Side-chain swaps in an antibody Fv against a viral JAB domain-containing protein

Target, a JAB domain-containing protein: MQDFRRDFEAHARQQFPSEACGVIVDGKYWRCRNIADDPTQDFVLDPRDYAVASFYGKIEAVVHSHPQGGIASAVDHCSCVETKTPWHIWSMPDDTWITIEP

Starting Fv (chains H: and L:, each numbered sequentially; unprefixed residues are the target's): VH: QVQLVQSGAEMKKPGSSVKVSCKASGGTSDRAIVDWVRQAPGQGLEWMGGILPDVGTPKYAEKFQGRLTITADRATNTAYMELSSLRFEDTAIYYCARGAFNLESDDDFYYWGQGTLVTVSS VL: DIVMTQSPLSLPVTPGEPASISCRSNQSLVDSNGVLLLNWYLQRPGQSPQVLIYFGSFRLPGVPDRFSGSGSGTDFTLKISRVEAEDVGVYYCMQMLGRPATFGPGTKVDIK

The two are predicted to dock like this:
């Protein structure tokens, strides 16, 4: 069940060159705001958007894009462990998806 | 300029069902939250349930579980609630509300329909 | 269910003067990320409710700046800096931390 990828890719293309982010709720993509100081270089998932999503369903994963490509960073791995949820990362130049587990 | 128009008032007998529609117009995002809230005569507000239309799994207050069904039709931008096994105490004004709080600008919104009076009497 | 209370239940006001409405929850409405899940609504006579404040203190776009929300994890206040005649109606607080969402009993604001 990877239908969230199409919806996320649309969101990520709209946000380019900023990193897009969101969550998977009950198997589907829910977009969130990136409130990082420089969203072209980092993402901070808006905790208000997260709270709304959590009220209406179970958050199953975090999703974000790498507009410049690359692998999951050390920060991505640490944050994934902290959230205790899988993370899905779309490397835009390579058009590849990476999943990291907590 | 977003408007939510609900279906008209209903007179129902105990044990029957009612379905209330809520159509959004004026450029509403298909990612909007949908909530259903009712207000019995002379009483306060009671949340019944809600749905994220893009996600599609409705959530219900436990007291309505088994009697309430919330659905959404993205093609017509219309949400529905259906309440079955109606009782006299279900007489109330039923409101839909739609909101978006994850917009990319200062365009957050939360609008309410005009309400639908449902009267349950024999 | 999270229980919400309000005081006063009835608040007579004079136009041009400030007004203050209190809301209290029986548990903290701050989630693990520090988000306050408390909203304020106004229902004018014969009208549908409308949102004034969300997330404790943020005004929805189009809401006049005479309305402000504040509070801690269990105690919340809605203030109207200068009451206008159009501000009459019933004010509700509502929590969205836990399902079901629950409203306070309302505070009826009326002109003296």

Every structure and effect below is a computer prediction, with nothing measured in a lab.

Round 1. The H:Lys59Arg/H:Phe101Gly/L:Phe55Leu variant is predicted to bind less avidly than the starting Fv, which remains the working design. H:Arg59 keeps the salt bridge to Asp26 but leaves Tyr56, while H:Gly101 loses a backbone hydrogen bond to Arg33. The smaller L:Leu55 reaches Arg48 but no longer Val52. Thinner coverage of the target's helix may explain the drop.

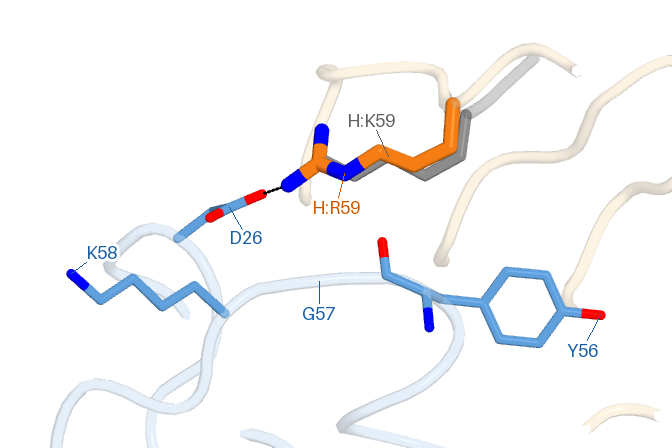
H:Lys59Arg near Asp26 and Tyr56, with the old side chain gray, the new one orange and target residues blue. Throughout, dashed lines are the polar contacts of just the one model drawn; the discussion ignores those that don't recur across predictions.

Round 2. According to the structural model, H:Gly50Arg/H:Leu103Lys/L:Phe55Tyr/L:Arg99Glu sharply decreases predicted binding. The variant cannot be placed reliably, so its contacts are unknown. Arginine may crowd the space that H:Gly50 leaves beside Tyr56, and H:Lys103 could repel nearby Arg33.

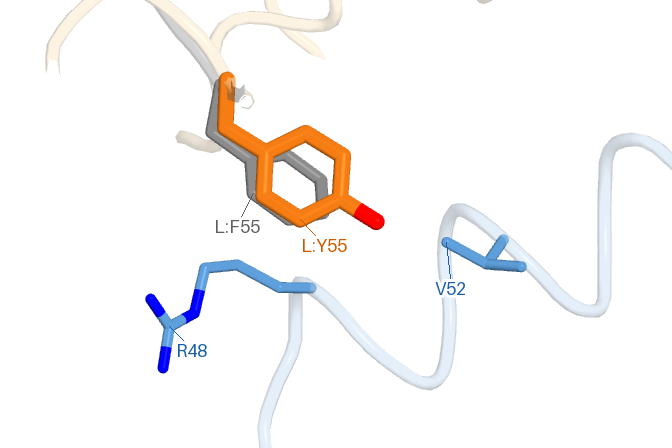
L:Phe55Tyr near Arg48 and Val52, with the variant overlaid on the earlier design's pose.

Round 3. Swapped into the working design, H:Asp35Ser/H:Ile51Leu/H:Thr57Glu impairs predicted binding. H:Asp35 hydrogen-bonds to Tyr56, and the shorter serine only grazes it. H:Leu51 loses a faint contact with the same ring, while H:Glu57 brings negative charge toward Asp26. A looser hold on Tyr56 is a plausible cause.

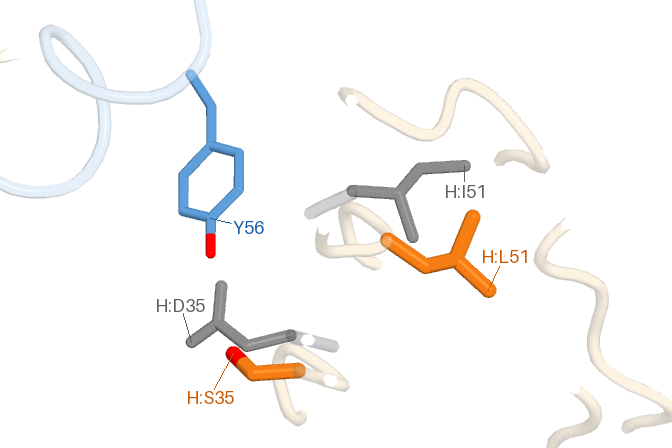
H:Asp35Ser and H:Ile51Leu beside Tyr56.

Round 4. The Fv with H:Asp54Glu/H:Phe101His/H:Asn102Gln/H:Asp108Glu is a predicted hit comparable to the working design, and is not kept. H:Gln102 trades contacts with Trp30 and Arg31 for a hydrogen bond to Asp49, and H:Glu54 approaches the like-charged Asp7. H:His101 and H:Glu108 both lose their predecessors' bonds to Arg33, which suggests those CDR-H3 links are dispensable.

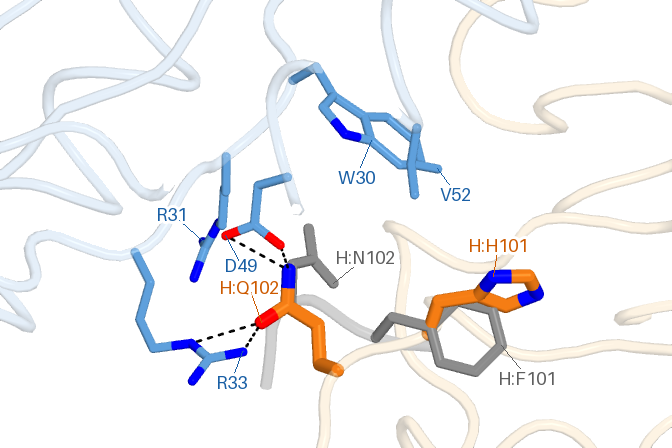
H:Asn102Gln and H:Phe101His among Trp30, Arg33, Asp49 and Val52.

Round 5. With H:Ala32Ile/H:Val55Ile/L:Phe58Tyr/L:Arg99Lys, predicted affinity improves, and this becomes the working design. In CDR-H2, H:Ile55 extends valine's contact with Val25 to Lys28 and Trp30, plausibly filling a nonpolar patch better. H:Ile32 brushes Trp30, L:Tyr58 makes no lasting contact, and L:Lys99 moves a hydrogen bond from the backbone of Phe55 to that of Ser54. Salt bridges also form from H:Asp30 to Arg31 and from H:Arg31 to Asp49, as CDR-H3 sheds hydrogen bonds. No single swap can take the credit.

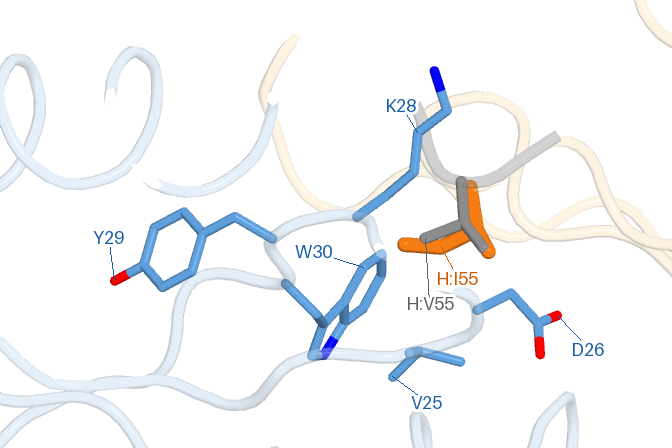
H:Val55Ile beside Val25, Lys28 and Trp30.

Round 6. If H:Ile33Val/H:Thr57His/H:Leu103Ile/L:Ala101Leu is introduced, the predicted verdict is impairment. H:His57 preserves the hydrogen bond to Asp26, but H:Val33 loses Val52, and H:Ile103 moves from Arg48 to His11 and Arg31. L:Leu101 still meets Phe55, yet its bulk may displace L:Met96, which loses both Phe55 and Tyr56.

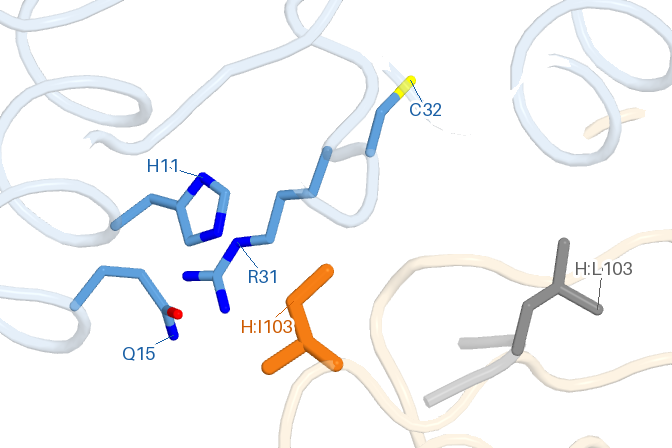
H:Leu103Ile near His11 and Arg31, with the old binder overlaid on the new pose.

Round 7. The H:Arg31Thr/H:Asn102Val/L:Asp31Glu variant is expected to bind far less avidly than the working design. H:Thr31 gives up arginine's contacts with Trp30, Arg31 and Asp49, and H:Ile55 also leaves Trp30. New contacts from H:Val102 to Arg33 and Asp49, and from L:Glu31 to Ala51, apparently cannot compensate. A short, branched side chain may suit H:31 poorly.

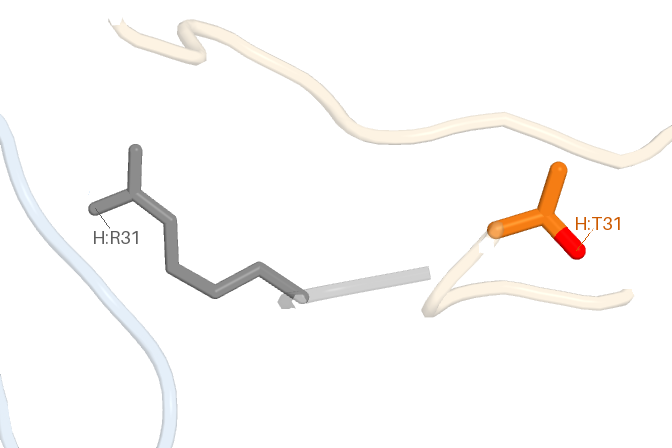
H:Arg31Thr, with the old binder overlaid on the new pose and no target residue close enough to draw.

Round 8. H:Ile51Met/H:Leu52Phe/H:Glu104Pro/L:Phe55Glu greatly decreases modelled binding. No trustworthy arrangement emerges, so explanations are tentative. Proline cannot keep the salt bridge from H:Glu104 to Arg33, and L:Glu55 removes a ring that lay against Arg48. H:Phe52 may also fit awkwardly where leucine met Trp30 and Tyr56.

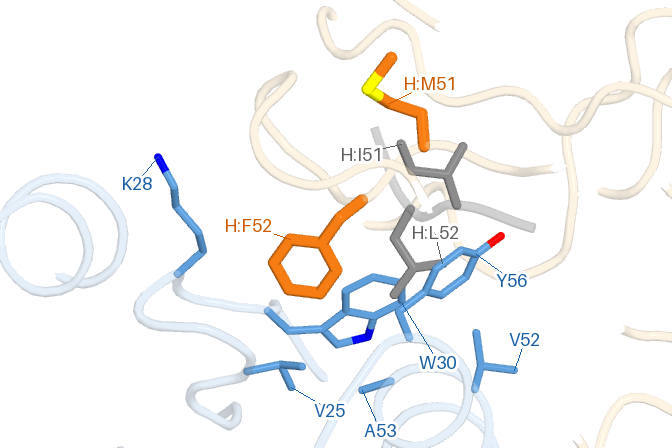
H:Leu52Phe and H:Ile51Met near Trp30 and Tyr56.

Round 9. Placed in the working design, H:Leu52Val/L:Val35Glu/L:Ala101Trp severely impairs predicted binding. H:Val52 retains Trp30 and Tyr56, while L:Glu35 keeps Pro47 but loses Arg48 despite their opposite charges. L:Trp101 touches Phe55, and L:Met96 again loses both Phe55 and Tyr56, reinforcing the suspicion that bulk at L:101 crowds CDR-L3.

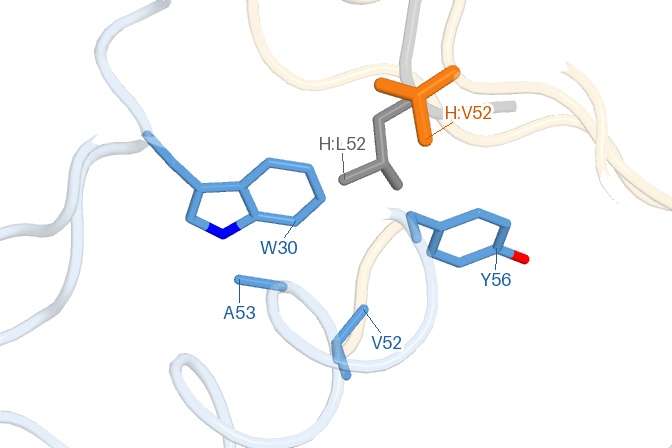
H:Leu52Val near Trp30, Val52 and Tyr56.

Round 10. The Fv with H:Leu52Met/H:Asn102Tyr/L:Met96Trp/L:Lys99Met is a comparable hit by prediction, so the working design stands. Flexible H:Met52 keeps Trp30 and Tyr56 and adds Ala53, and H:Tyr102 rests against Arg33. L:Trp96 exchanges Tyr56 for Ala51 and Val52, while L:Met99 forfeits the Ser54 hydrogen bond; both still touch Phe55. Extra nonpolar contact may offset the losses.

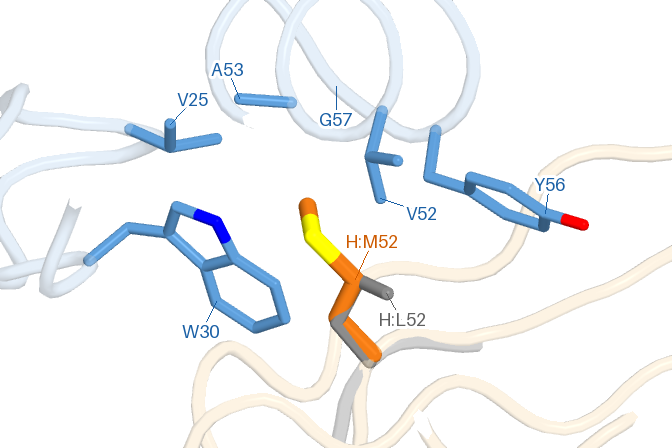
H:Leu52Met near Trp30, Ala53 and Tyr56.

Round 11. With H:Ile33Asp/L:Phe55Met/L:Ala101Gly, predicted affinity is greatly diminished. H:Asp33 meets Val52 and Tyr56 as isoleucine did, but a charge against these largely nonpolar side chains probably pays heavily for shedding water. L:Met55 keeps Arg48 and adds Ala51, while L:Gly101, lacking alanine's methyl group, nearly loses Phe55.

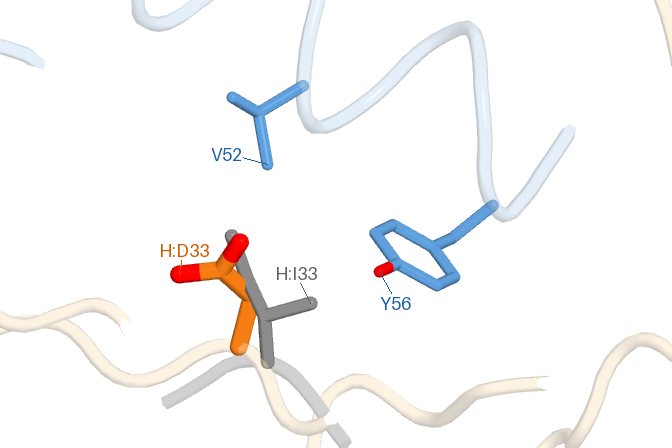
H:Ile33Asp beside Val52 and Tyr56.

Round 12. If H:Arg31Gln/H:Asp54Pro/H:Glu104Asp/L:Met96Pro is introduced, the expected verdict is impairment. H:Gln31 loses the Asp49 salt bridge but keeps Trp30 and hydrogen-bonds to the Arg31 backbone. H:Pro54 stays peripheral. The cost may lie with the shorter H:Asp104, which no longer reaches Arg33, and L:Pro96, which largely abandons Phe55 and Tyr56.

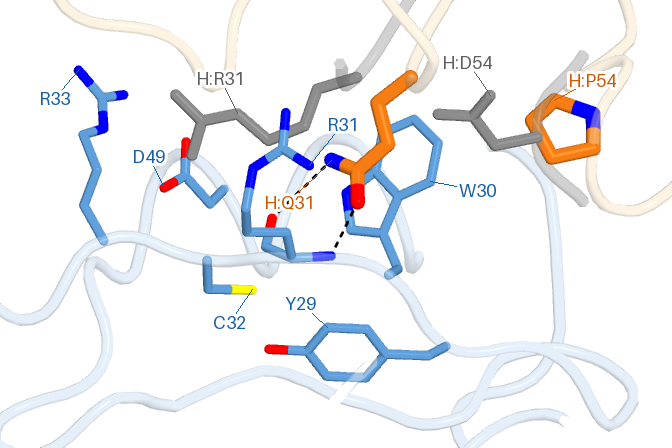
H:Arg31Gln and H:Asp54Pro near Trp30, Arg31 and Asp49.

Round 13. The H:Leu52Trp/H:Thr57His/H:Leu103Ser variant is predicted to bind less avidly than the working design. H:Trp52 spreads over Val25, Lys28, Tyr29 and Trp30 but leaves Tyr56, and may push H:Ile55 off Trp30. H:His57 loses the Asp26 hydrogen bond this time, and H:Ser103 loses Arg48. A larger side chain can gain contacts while costing its neighbors theirs.

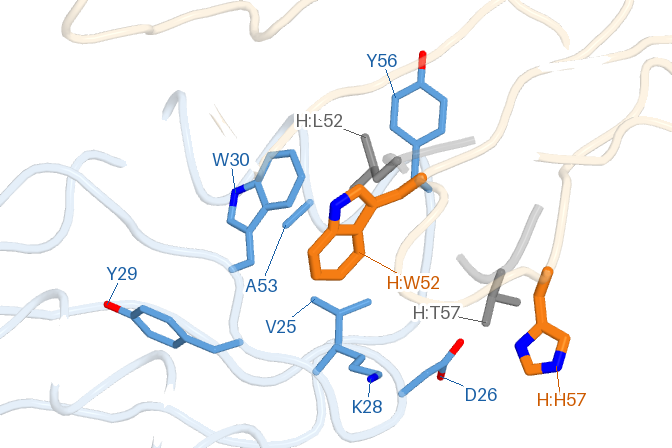
H:Leu52Trp and H:Thr57His near Asp26, Trp30 and Tyr56.

Round 14. According to the model, H:Arg31Asn/L:Asn33Leu/L:Leu37Ala leaves computed binding essentially unaffected, and it is not adopted. H:Asn31 keeps Trp30 and hydrogen-bonds to the Arg31 backbone, giving up both the Asp49 salt bridge and a like-charge encounter with Arg31. In CDR-L1, L:Leu33 settles against Pro47 and Tyr50 while L:Ala37 loses Ala51. These exchanges may cancel.

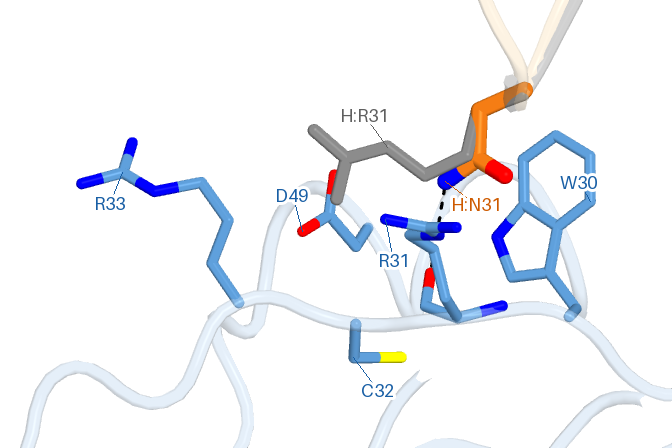
H:Arg31Asn near Trp30, Arg31 and Asp49.

Round 15. Swapped into the working design, H:Arg31Asn/H:Asp54Asn/H:Phe101Ile boosts predicted binding, and all three swaps are carried forward. H:Asn31 repeats its Trp30 contact and backbone hydrogen bond. H:Asn54 lies against Trp30, which aspartate only skimmed, perhaps because a neutral amide is easier to bury beside the ring. H:Ile101, like phenylalanine, merely brushes Asp49. Given round 14, the gain cannot be assigned to H:Asn31 alone.

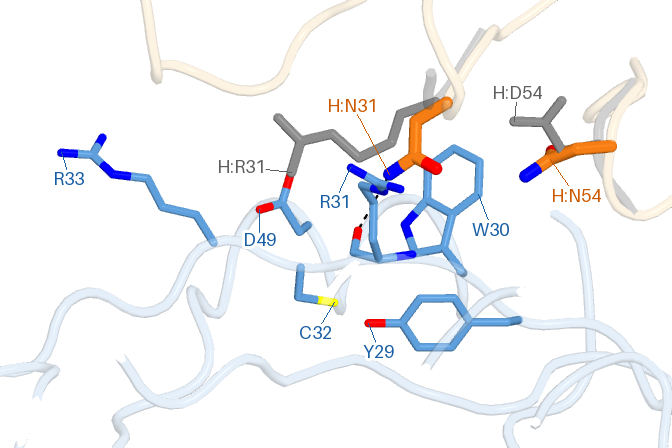
H:Arg31Asn and H:Asp54Asn near Trp30 and Arg31.

Round 16. The Fv with H:Asn31Asp/H:Ile33Pro/H:Asn54His/L:Phe55Trp is predicted to be a much weaker hit than the working design. H:Asp31 loses the backbone hydrogen bond and most of its Trp30 contact. H:His54 and H:Ile55 leave Trp30 too, and the H:Asp30 salt bridge breaks. H:Pro33 trades Val52 for Trp30, while L:Trp55 keeps Arg48. The heavy chain's hold around Trp30 seems to unravel.

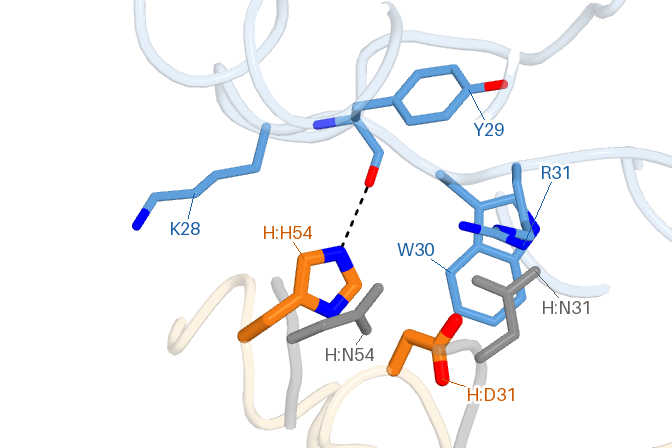
H:Asn54His and H:Asn31Asp near Lys28, Trp30 and Arg31.

Round 17. With H:Asn31Arg/H:Ile32Ala/L:Lys99Arg, predicted affinity is diminished. These swaps restore three starting residues. H:Arg31 regains the Asp49 salt bridge but loses the backbone hydrogen bond and faces both Arg31 and Arg33, so repulsion may outweigh attraction. H:Ala32 still skims Trp30, and L:Arg99 returns its hydrogen bond from Ser54 to the Phe55 backbone.

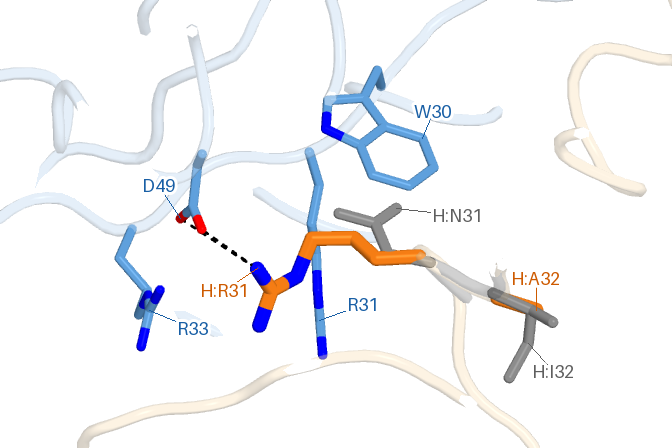
H:Asn31Arg and H:Ile32Ala near Arg31, Arg33 and Asp49.

The best design is that of round 15, which has a confidently modelled interface and is predicted to bind better than the start. It carries H:Arg31Asn/H:Ala32Ile/H:Asp54Asn/H:Val55Ile/H:Phe101Ile/L:Phe58Tyr/L:Arg99Lys.

Final Fv: VH: QVQLVQSGAEMKKPGSSVKVSCKASGGTSDNIIVDWVRQAPGQGLEWMGGILPNIGTPKYAEKFQGRLTITADRATNTAYMELSSLRFEDTAIYYCARGAINLESDDDFYYWGQGTLVTVSS VL: DIVMTQSPLSLPVTPGEPASISCRSNQSLVDSNGVLLLNWYLQRPGQSPQVLIYFGSYRLPGVPDRFSGSGSGTDFTLKISRVEAEDVGVYYCMQMLGKPATFGPGTKVDIK

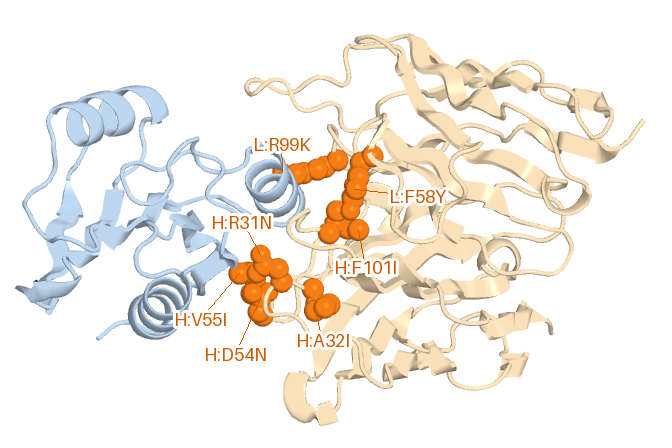
The final complex, with the target pale blue, the binder pale orange and side chains changed from the start as orange spheres.

The predictions favor a binder that covers both the strand around Trp30 and the helix from Pro47 to Tyr56, although grouped swaps leave each preference an inference. On the strand, they favor medium-sized hydrophobic residues at H:52 and H:55, neutral amides at H:31 and H:54, and H:Asp30 paired with Arg31. On the helix, they favor H:Ile33 against Val52 and Tyr56, H:Asp35 hydrogen-bonding to Tyr56, and nonpolar L:Val35 and L:Phe55 against Arg48. Target Phe55 is best enclosed by H:Trp47, a large hydrophobic residue at L:96, L:Lys99 and the small L:Ala101. They disfavor charge at H:33, bulky rings at H:52, large side chains at L:101, and new contacts gained at the expense of the hold on Trp30, Phe55 and Tyr56.